The target is a cystatin domain-containing protein from the Pentapetalae, a large group of flowering plants, and the sequence used here may be just one domain of it. The binding site spans several strands and their neighbouring loops, with helix residues contributing too.

The target sequence: MAFHKSLITIFLVFLFIHASNAQLGGLTEIEDVEHNKEVQDLGRYSVEEHNKKLGNSNLRLVFSEVVSAEKQIVSGTKYYLKIEAKEKGVKKLFQSQVVVQPWVKKAPRIMLGFAPFTGY

The starting binder, a nanobody: QVQLQESGGGLVQPGGSLRLSCTASESISNILVVGWYRQISGKERELVARINIAMDTIDYSDSVKGRFTITRDNTKNTVYLQMNSLKRGDTAVYYCNALYERRGLLKSIWGQGTQVTVSS

Predicted complex (target, then binder):
Amino acid sequence: MAFHKSLITIFLVFLFIHASNAQLGGLTEIEDVEHNKEVQDLGRYSVEEHNKKLGNSNLRLVFSEVVSAEKQIVSGTKYYLKIEAKEKGVKKLFQSQVVVQPWVKKAPRIMLGFAPFTGY
Amino acid sequence: QVQLQESGGGLVQPGGSLRLSCTASESISNILVVGWYRQISGKERELVARINIAMDTIDYSDSVKGRFTITRDNTKNTVYLQMNSLKRGDTAVYYCNALYERRGLLKSIWGQGTQVTVSS
């Protein structure tokens, strides 16, 4: 009984810490990303921007899907994307950060980072 | 609070040149993107040129590519826009923008703008 209540308390504190970090960063999870065309387009943009530095190498990625996303409203929107893409035919996970400034004509998207997903 | 100040605008004949400067009131740590945007009267603000420091890339709009050059001098907290071969269509208010992170929050700041007028 007491041990069980202590685990629940630790779990609730852990959830509070994670929720507090999300609120401090202002991150909001985006639901139903697989049917969100805008988010999927941002994932495709991220892979295409990454590929521009690779030339015609066999290391170029083939976009598959955005598997999860979070956003932060910051004079525009900053997106945090978890992307599935194929590298040499193998599905792998990547992370990308993209800022969208909708008032910017013709170039509203700015990729700020792209790397293998480390999962921590 | 960081402030950006543009200077170097003015009246110039078609084919002429101007150099815009954008100076930050203090050094900005963790700067991610700096750039120049313009607003042509009656239109939305558009990208002119930007340095993506996070990804080590430079982007120009198609309308200015080959005529304008963006550079940065970190020792002076200043970003420049060298504008050559100016055309009447380049008449606009030019704004400097910086994206940076402070304590995990993305910040976007704008200058007040400087008028560039290309007229004979």

Numbering runs sequentially along each chain and follows no antibody scheme. All the structures and binding outcomes here come from a model; none is a measurement.

At the start, the nanobody's CDR1 and CDR2 loops lie against the target strand running from Ile110 to Gly113. CDR3 meets the target's Val74, Lys78 and Val99, while framework residues face the target loop from Trp103 to Ala107. Each trial makes one swap in the parent sequence, meaning the best design so far.

The first trial changes leucine 105 to phenylalanine in CDR3, and computed binding stays about level. The leucine only grazes the target's Gly25 and Gln72, and the ring finds no lasting partner. The binder's Val33 also loses touch with the target's Ile110. The starting design remains the parent sequence.

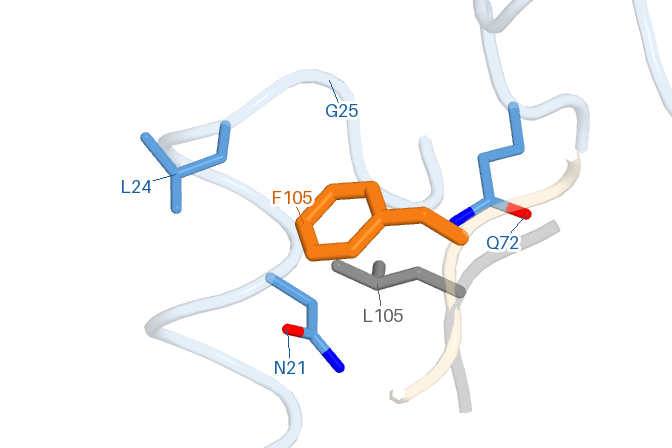
Leucine 105 to phenylalanine near the target's Gly25 and Gln72, with the old side chain gray, the new one orange and target residues blue. Throughout, dashed lines are the polar contacts of just the one model drawn; a bond that most other predictions lack is treated as absent in the text.

Changing leucine 99 to valine, also in CDR3, is predicted to weaken binding. Leucine just reaches the target's Val99, Gln101 and Ile110, and the shorter valine holds none of these contacts. A new hydrogen bond from the binder's Ser108 to the target's Gln101 apparently does not compensate. Leucine stays.

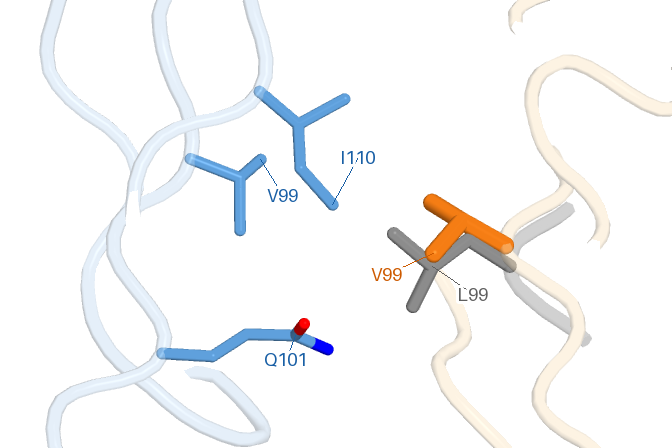
Leucine 99 to valine, with the target's Val99, Gln101 and Ile110.

With alanine 54 to tryptophan in CDR2, predicted affinity falls. Alanine rests against the target's Leu112, and the large ring extends that contact to Gly113, while the binder's Met55 settles against the target's Lys53. However, the binder's Glu101 loses its salt bridge to the target's Lys78, suggesting that the added bulk has a cost elsewhere. The swap is dropped.

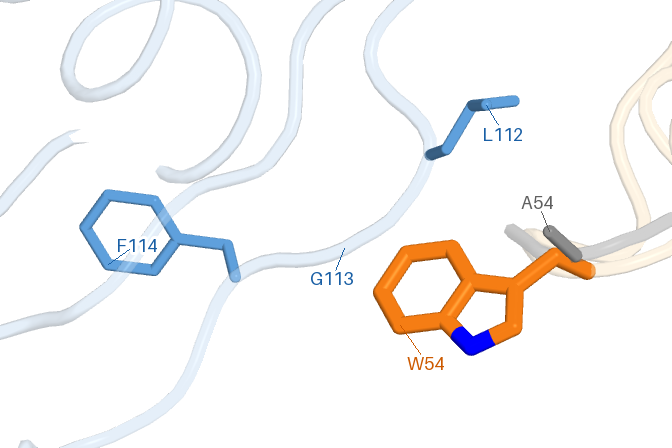
Alanine 54 to tryptophan beside the target's Leu112, Gly113 and Phe114.

The next trial takes leucine 99 to tyrosine, and computed binding goes up sharply. Where leucine made only glancing contact, tyrosine lies against the target's Val99 and Gln101 and hydrogen bonds to both Gln101 and the backbone of Ser75. A long ring with a polar tip seems well suited to this partly greasy, partly polar patch.

The framework contacts change too. The binder's Tyr37 now meets the target's Gln101, Asp62 forms a salt bridge with the target's Lys106, and Trp110 hydrogen bonds to the target's Ser75. In exchange, the binder's Arg45 and Leu47 let go of the target's Lys105 and Ala107, respectively. The Tyr99 design becomes the parent sequence.

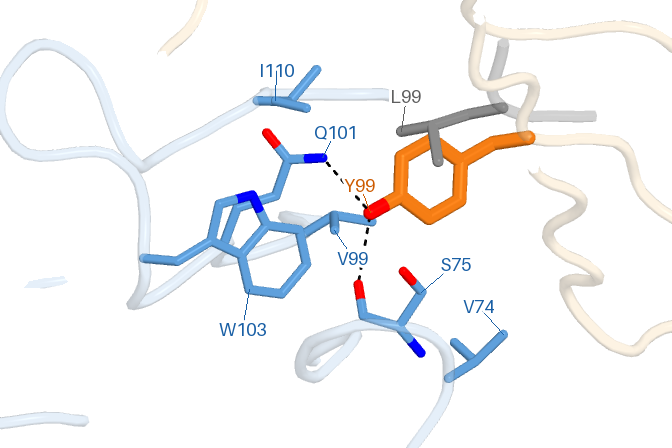
Leucine 99 to tyrosine among the target's Ser75, Val99, Gln101 and Trp103.

For leucine 106 to serine in CDR3, the predicted effect is negative. Leucine sits against the target's Val74 and Lys78, and its backbone hydrogen bonds to Gln72. Serine keeps Val74 and bonds to the backbone of Ser75, but gives up the rest, probably because it is too small to fill the space. The binder's Tyr37 and Asp62 also part from the target's Gln101 and Lys106. The parent sequence is unchanged.

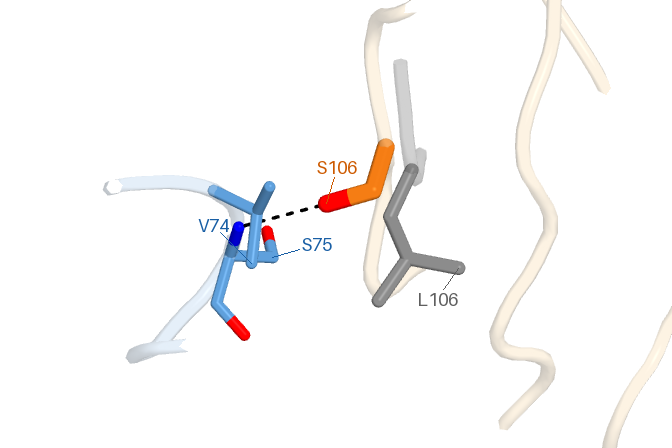
Leucine 106 to serine by the target's Val74 and Ser75, with the old binder laid onto the new pose.

Swapping asparagine 52 to lysine in CDR2 makes predicted affinity fall steeply. Asparagine hydrogen bonds to the backbone of the target's Met111, a job that suits a short amide. With lysine, the model cannot place the binder reliably, so the idea that a long, charged chain fits poorly here is only an inference. Asparagine is kept.

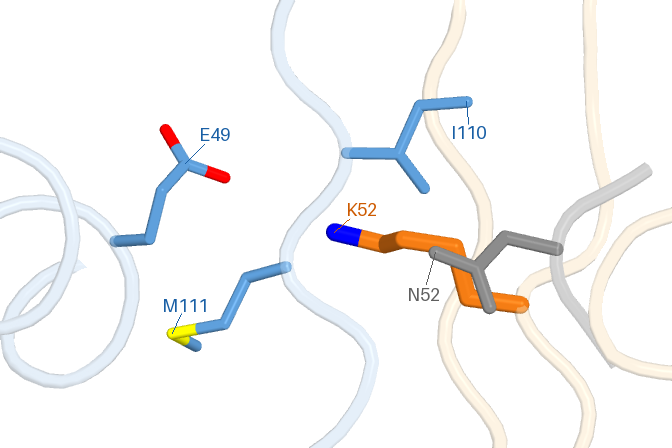
Asparagine 52 to lysine near the target's Glu49, Ile110 and Met111.

In CDR1, leucine 32 to phenylalanine is predicted to weaken binding greatly. The leucine makes a hydrophobic contact with the target's Leu112. Phenylalanine is also hydrophobic, yet it yields no trustworthy arrangement of the complex, perhaps because its rigid ring is the wrong shape. The swap is discarded.

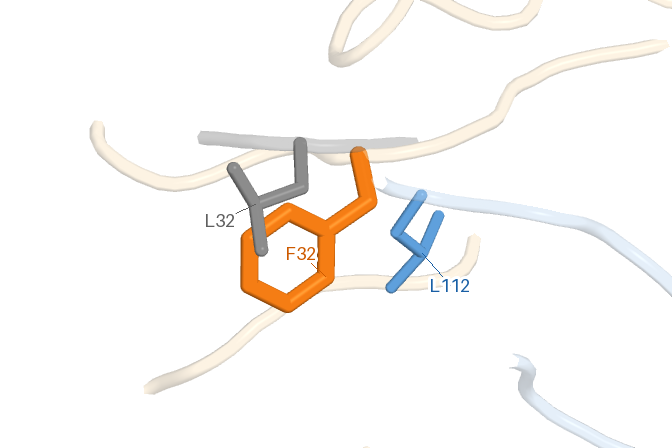
Leucine 32 to phenylalanine next to the target's Leu112.

When the swap is leucine 105 to glutamine, computed binding goes down. In this parent sequence the leucine merely brushes the target's Gln72, and glutamine has no consistent contact at all. So small a difference does little to explain the result, and leucine remains.

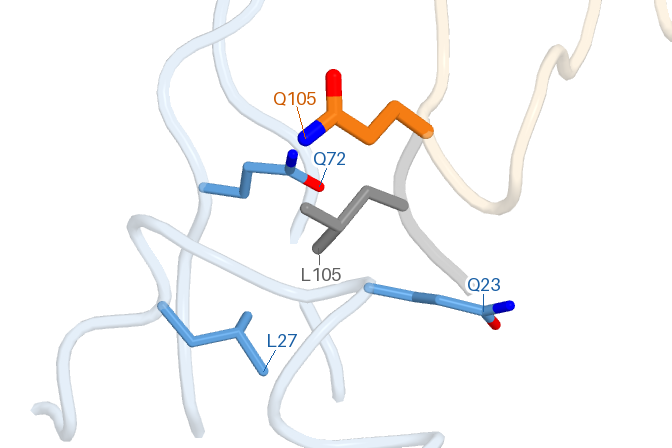
Leucine 105 to glutamine, with the target's Gln23, Leu27 and Gln72.

Arginine 50 to phenylalanine, in CDR2, has a strongly negative predicted effect. Both side chains lie against the target's Ile110, but the salt bridge between the binder's Asp62 and the target's Lys106 disappears. Arginine's charge or flexibility may support the surrounding interface in a way the ring cannot. Arginine stays.

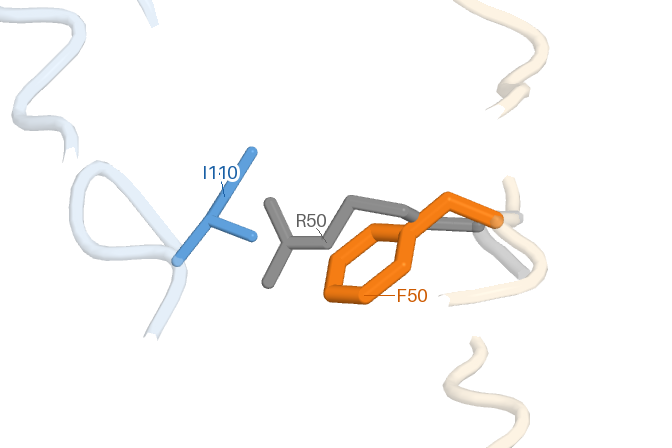
Arginine 50 to phenylalanine by the target's Ile110, with the old binder laid onto the new pose.

Predicted affinity falls with tyrosine 99 to tryptophan. The larger ring touches the target's Ser75, Val99, Gln101 and Ile110, but makes neither of tyrosine's hydrogen bonds. The binder's Arg45 and Leu47 regain their original partners and Thr57 meets the target's Lys53, while Tyr37 and Asp62 lose the target's Gln101 and Lys106. This suggests that tyrosine's hydroxyl matters along with its size, and Tyr99 is retained.

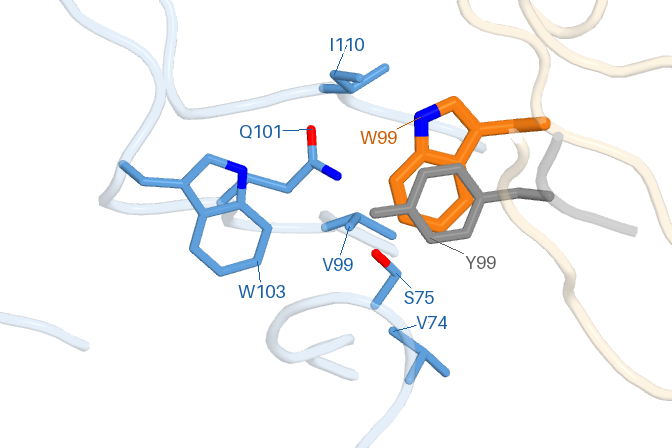
Tyrosine 99 to tryptophan among the target's Ser75, Val99, Gln101 and Ile110.

Leucine 105 to isoleucine is predicted to weaken binding. Isoleucine skims the target's Gln72 just as leucine does, and the binder's Leu106 even gains contact with the target's Leu112. The contacts offer no explanation, and the swap is not carried forward.

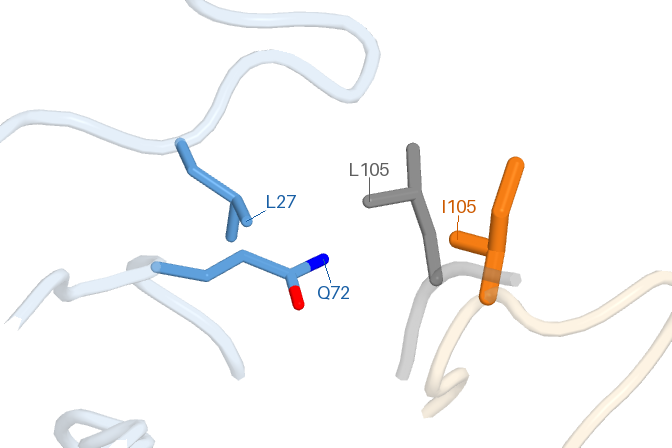
Leucine 105 to isoleucine near the target's Leu27 and Gln72.

With leucine 106 to arginine, computed binding goes down a long way. Leucine's place against the target's Val74 and Lys78 gives way to a complex that the model cannot settle. A positive charge beside Lys78 is a plausible problem, as is the loss of a compact hydrophobic side chain. Leucine is kept.

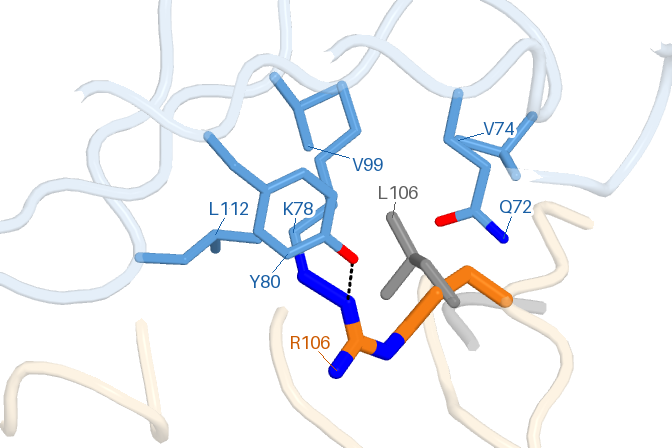
Leucine 106 to arginine, with the target's Val74, Lys78, Tyr80 and Val99.

The predicted effect of leucine 105 to asparagine is negative. The faint contact with the target's Gln72 fades, while the binder's Leu106 picks up the target's Leu112. Since hydrophobic isoleucine also fares poorly, polarity alone cannot be the reason. Leucine might help shape the CDR3 loop, and it stays in the parent sequence.

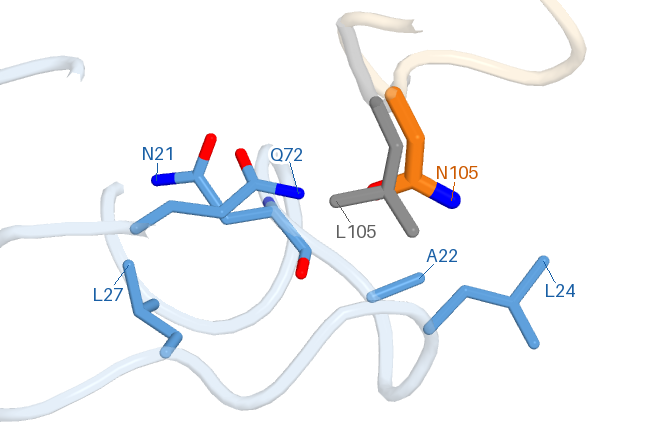
Leucine 105 to asparagine near the target's Leu24, Leu27 and Gln72.

Changing leucine 106 to glutamine makes predicted affinity fall sharply. Glutamine still touches the target's Lys78 but loses Val74 and the backbone bond to Gln72, and the binder sits differently on the target. Its Leu47 returns to the target's Ala107, while Tyr37 and Asp62 separate from the target's Gln101 and Lys106. Even an uncharged polar side chain of similar size seems a poor substitute, so the swap is dropped.

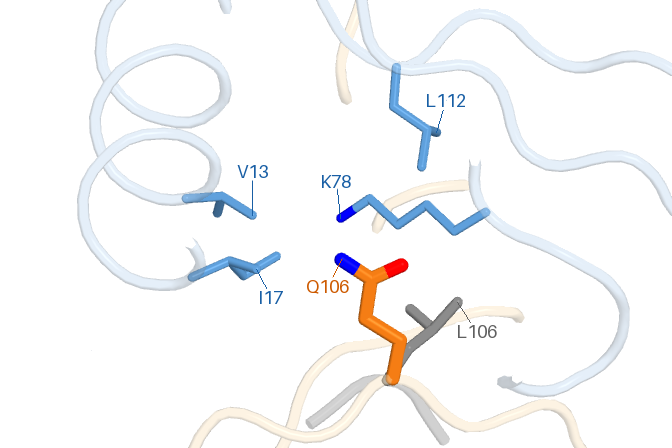
Leucine 106 to glutamine by the target's Lys78 and Leu112, with the old binder laid onto the new pose.

Next comes leucine 106 to tryptophan, which is predicted to weaken binding severely. No dependable model of the complex emerges, so there are no new contacts to compare. Together with serine, arginine and glutamine, this suggests that the space by the target's Val74 and Lys78 selects for both moderate size and hydrophobic character. Leu106 remains.

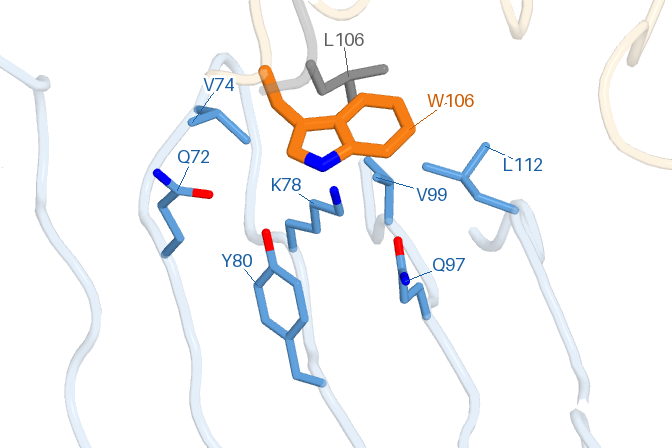
Leucine 106 to tryptophan among the target's Val74, Lys78, Tyr80 and Leu112.

For arginine 50 to tyrosine, computed binding goes down. Contact with the target's Ile110 survives, and the target's Lys105 gains a backbone hydrogen bond with the binder's Arg45 and a salt bridge with its Glu46. But the binder's Asp62 and Trp110 lose their bonds to the target's Lys106 and Ser75. The trade appears unfavorable, and arginine is retained.

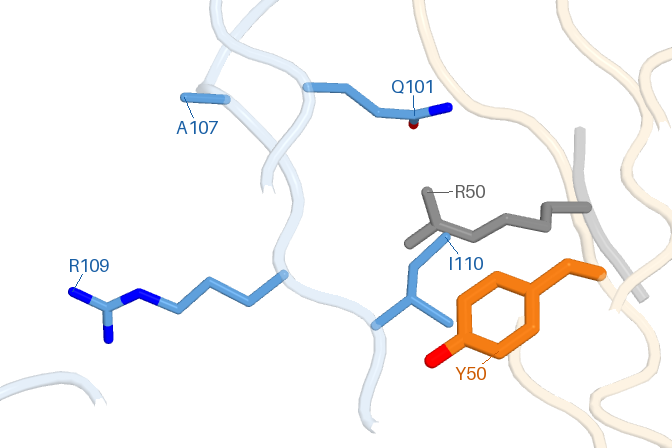
Arginine 50 to tyrosine, with the target's Gln101, Ala107 and Ile110.

Arginine 50 to histidine has a negative predicted effect. Histidine keeps the contact with the target's Ile110, and the binder's Leu106 reaches the target's Leu112, but Asp62 again loses the target's Lys106. Every ring tried at this position shares that loss, which hints that arginine does more than touch Ile110. The parent sequence stands.

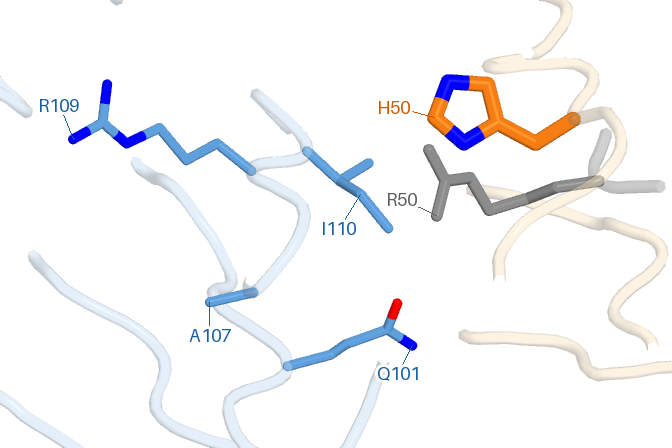
Arginine 50 to histidine, with the target's Gln101, Ala107 and Ile110.

With leucine 32 to isoleucine, predicted affinity falls a great deal. Isoleucine still meets the target's Leu112, but other contacts loosen: the binder's Asp62 loses the target's Lys106, Tyr99 no longer presses against the target's Gln101, and Trp110 comes away from the target's Trp103. As with phenylalanine, shape may be the issue, here through branching closer to the backbone. Leucine stays.

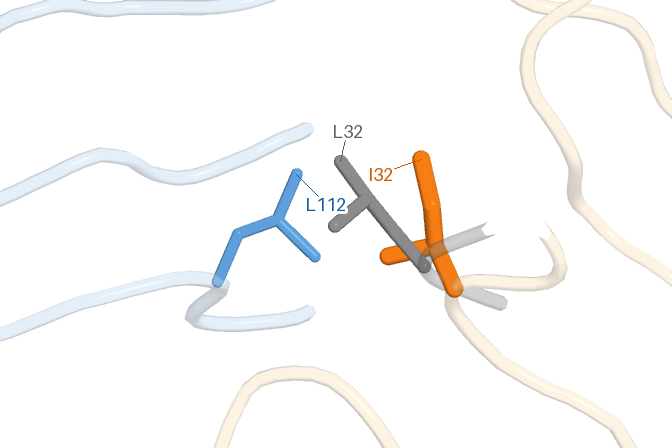
Leucine 32 to isoleucine next to the target's Leu112.

Methionine 55 to glutamate, in CDR2, is predicted to strengthen binding. Glutamate preserves methionine's contacts with the target's Met111 and Leu112 and adds a salt bridge to Lys53. Its carbon stem probably does the packing while its charged tip pairs with the lysine. Elsewhere, the binder's Leu47 meets the target's Val104, Arg50 hydrogen bonds to the target's Gln101, and Asn52 leans against the target's Ile110. This swap is carried forward.

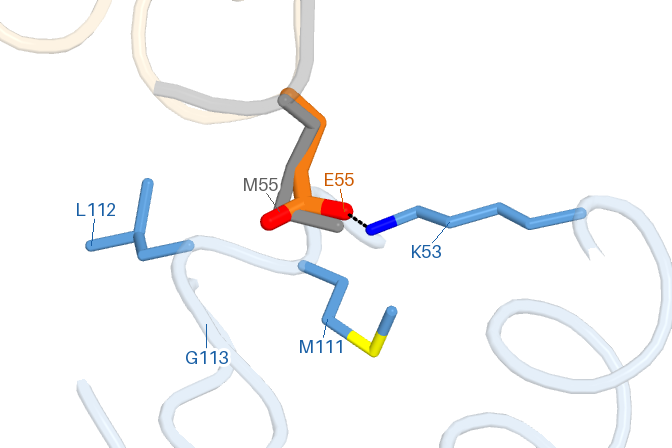
Methionine 55 to glutamate beside the target's Lys53, Met111 and Leu112.

The best design overall combines leucine 99 to tyrosine with methionine 55 to glutamate. Its computed binding is far above that of the start, and the model is confident in its interface.

The final sequence: QVQLQESGGGLVQPGGSLRLSCTASESISNILVVGWYRQISGKERELVARINIAEDTIDYSDSVKGRFTITRDNTKNTVYLQMNSLKRGDTAVYYCNAYYERRGLLKSIWGQGTQVTVSS

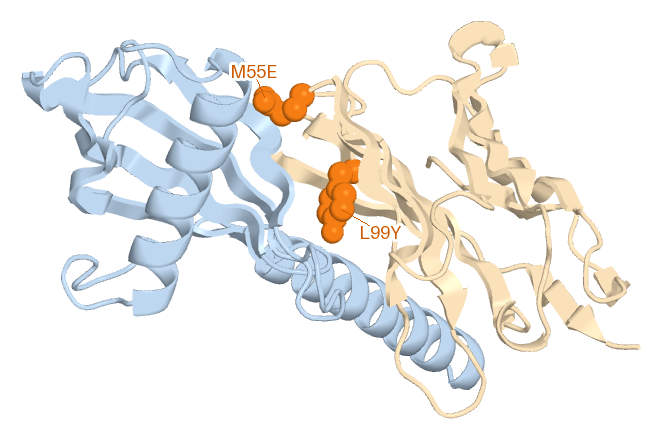
The whole final complex, with the target pale blue, the binder pale orange and the side chains that differ from the start as orange spheres.

On this target, the predictions favor a close hydrophobic fit with well-placed polar groups. In CDR3, they favor tyrosine at binder position 99, bonding to the target's Ser75 and Gln101, and leucine at 106, against the target's Val74 and Lys78. Along the target strand from Ile110 to Leu112, they favor leucine at binder position 32, arginine at 50, asparagine at 52 and a small alanine at 54, with glutamate at 55 reaching the target's Lys53. The framework's Tyr37, Asp62 and Trp110 complete the modelled interface at the target's Gln101, Lys106 and Trp103, respectively, though they are never swapped.

The predictions argue against rings at binder positions 50 and 54, lysine at 52, valine or tryptophan at 99, and polar or oversized side chains at 106. Even conservative hydrophobic swaps are costly at 32. At 105, no replacement tried improves on leucine, despite how little of the target it touches.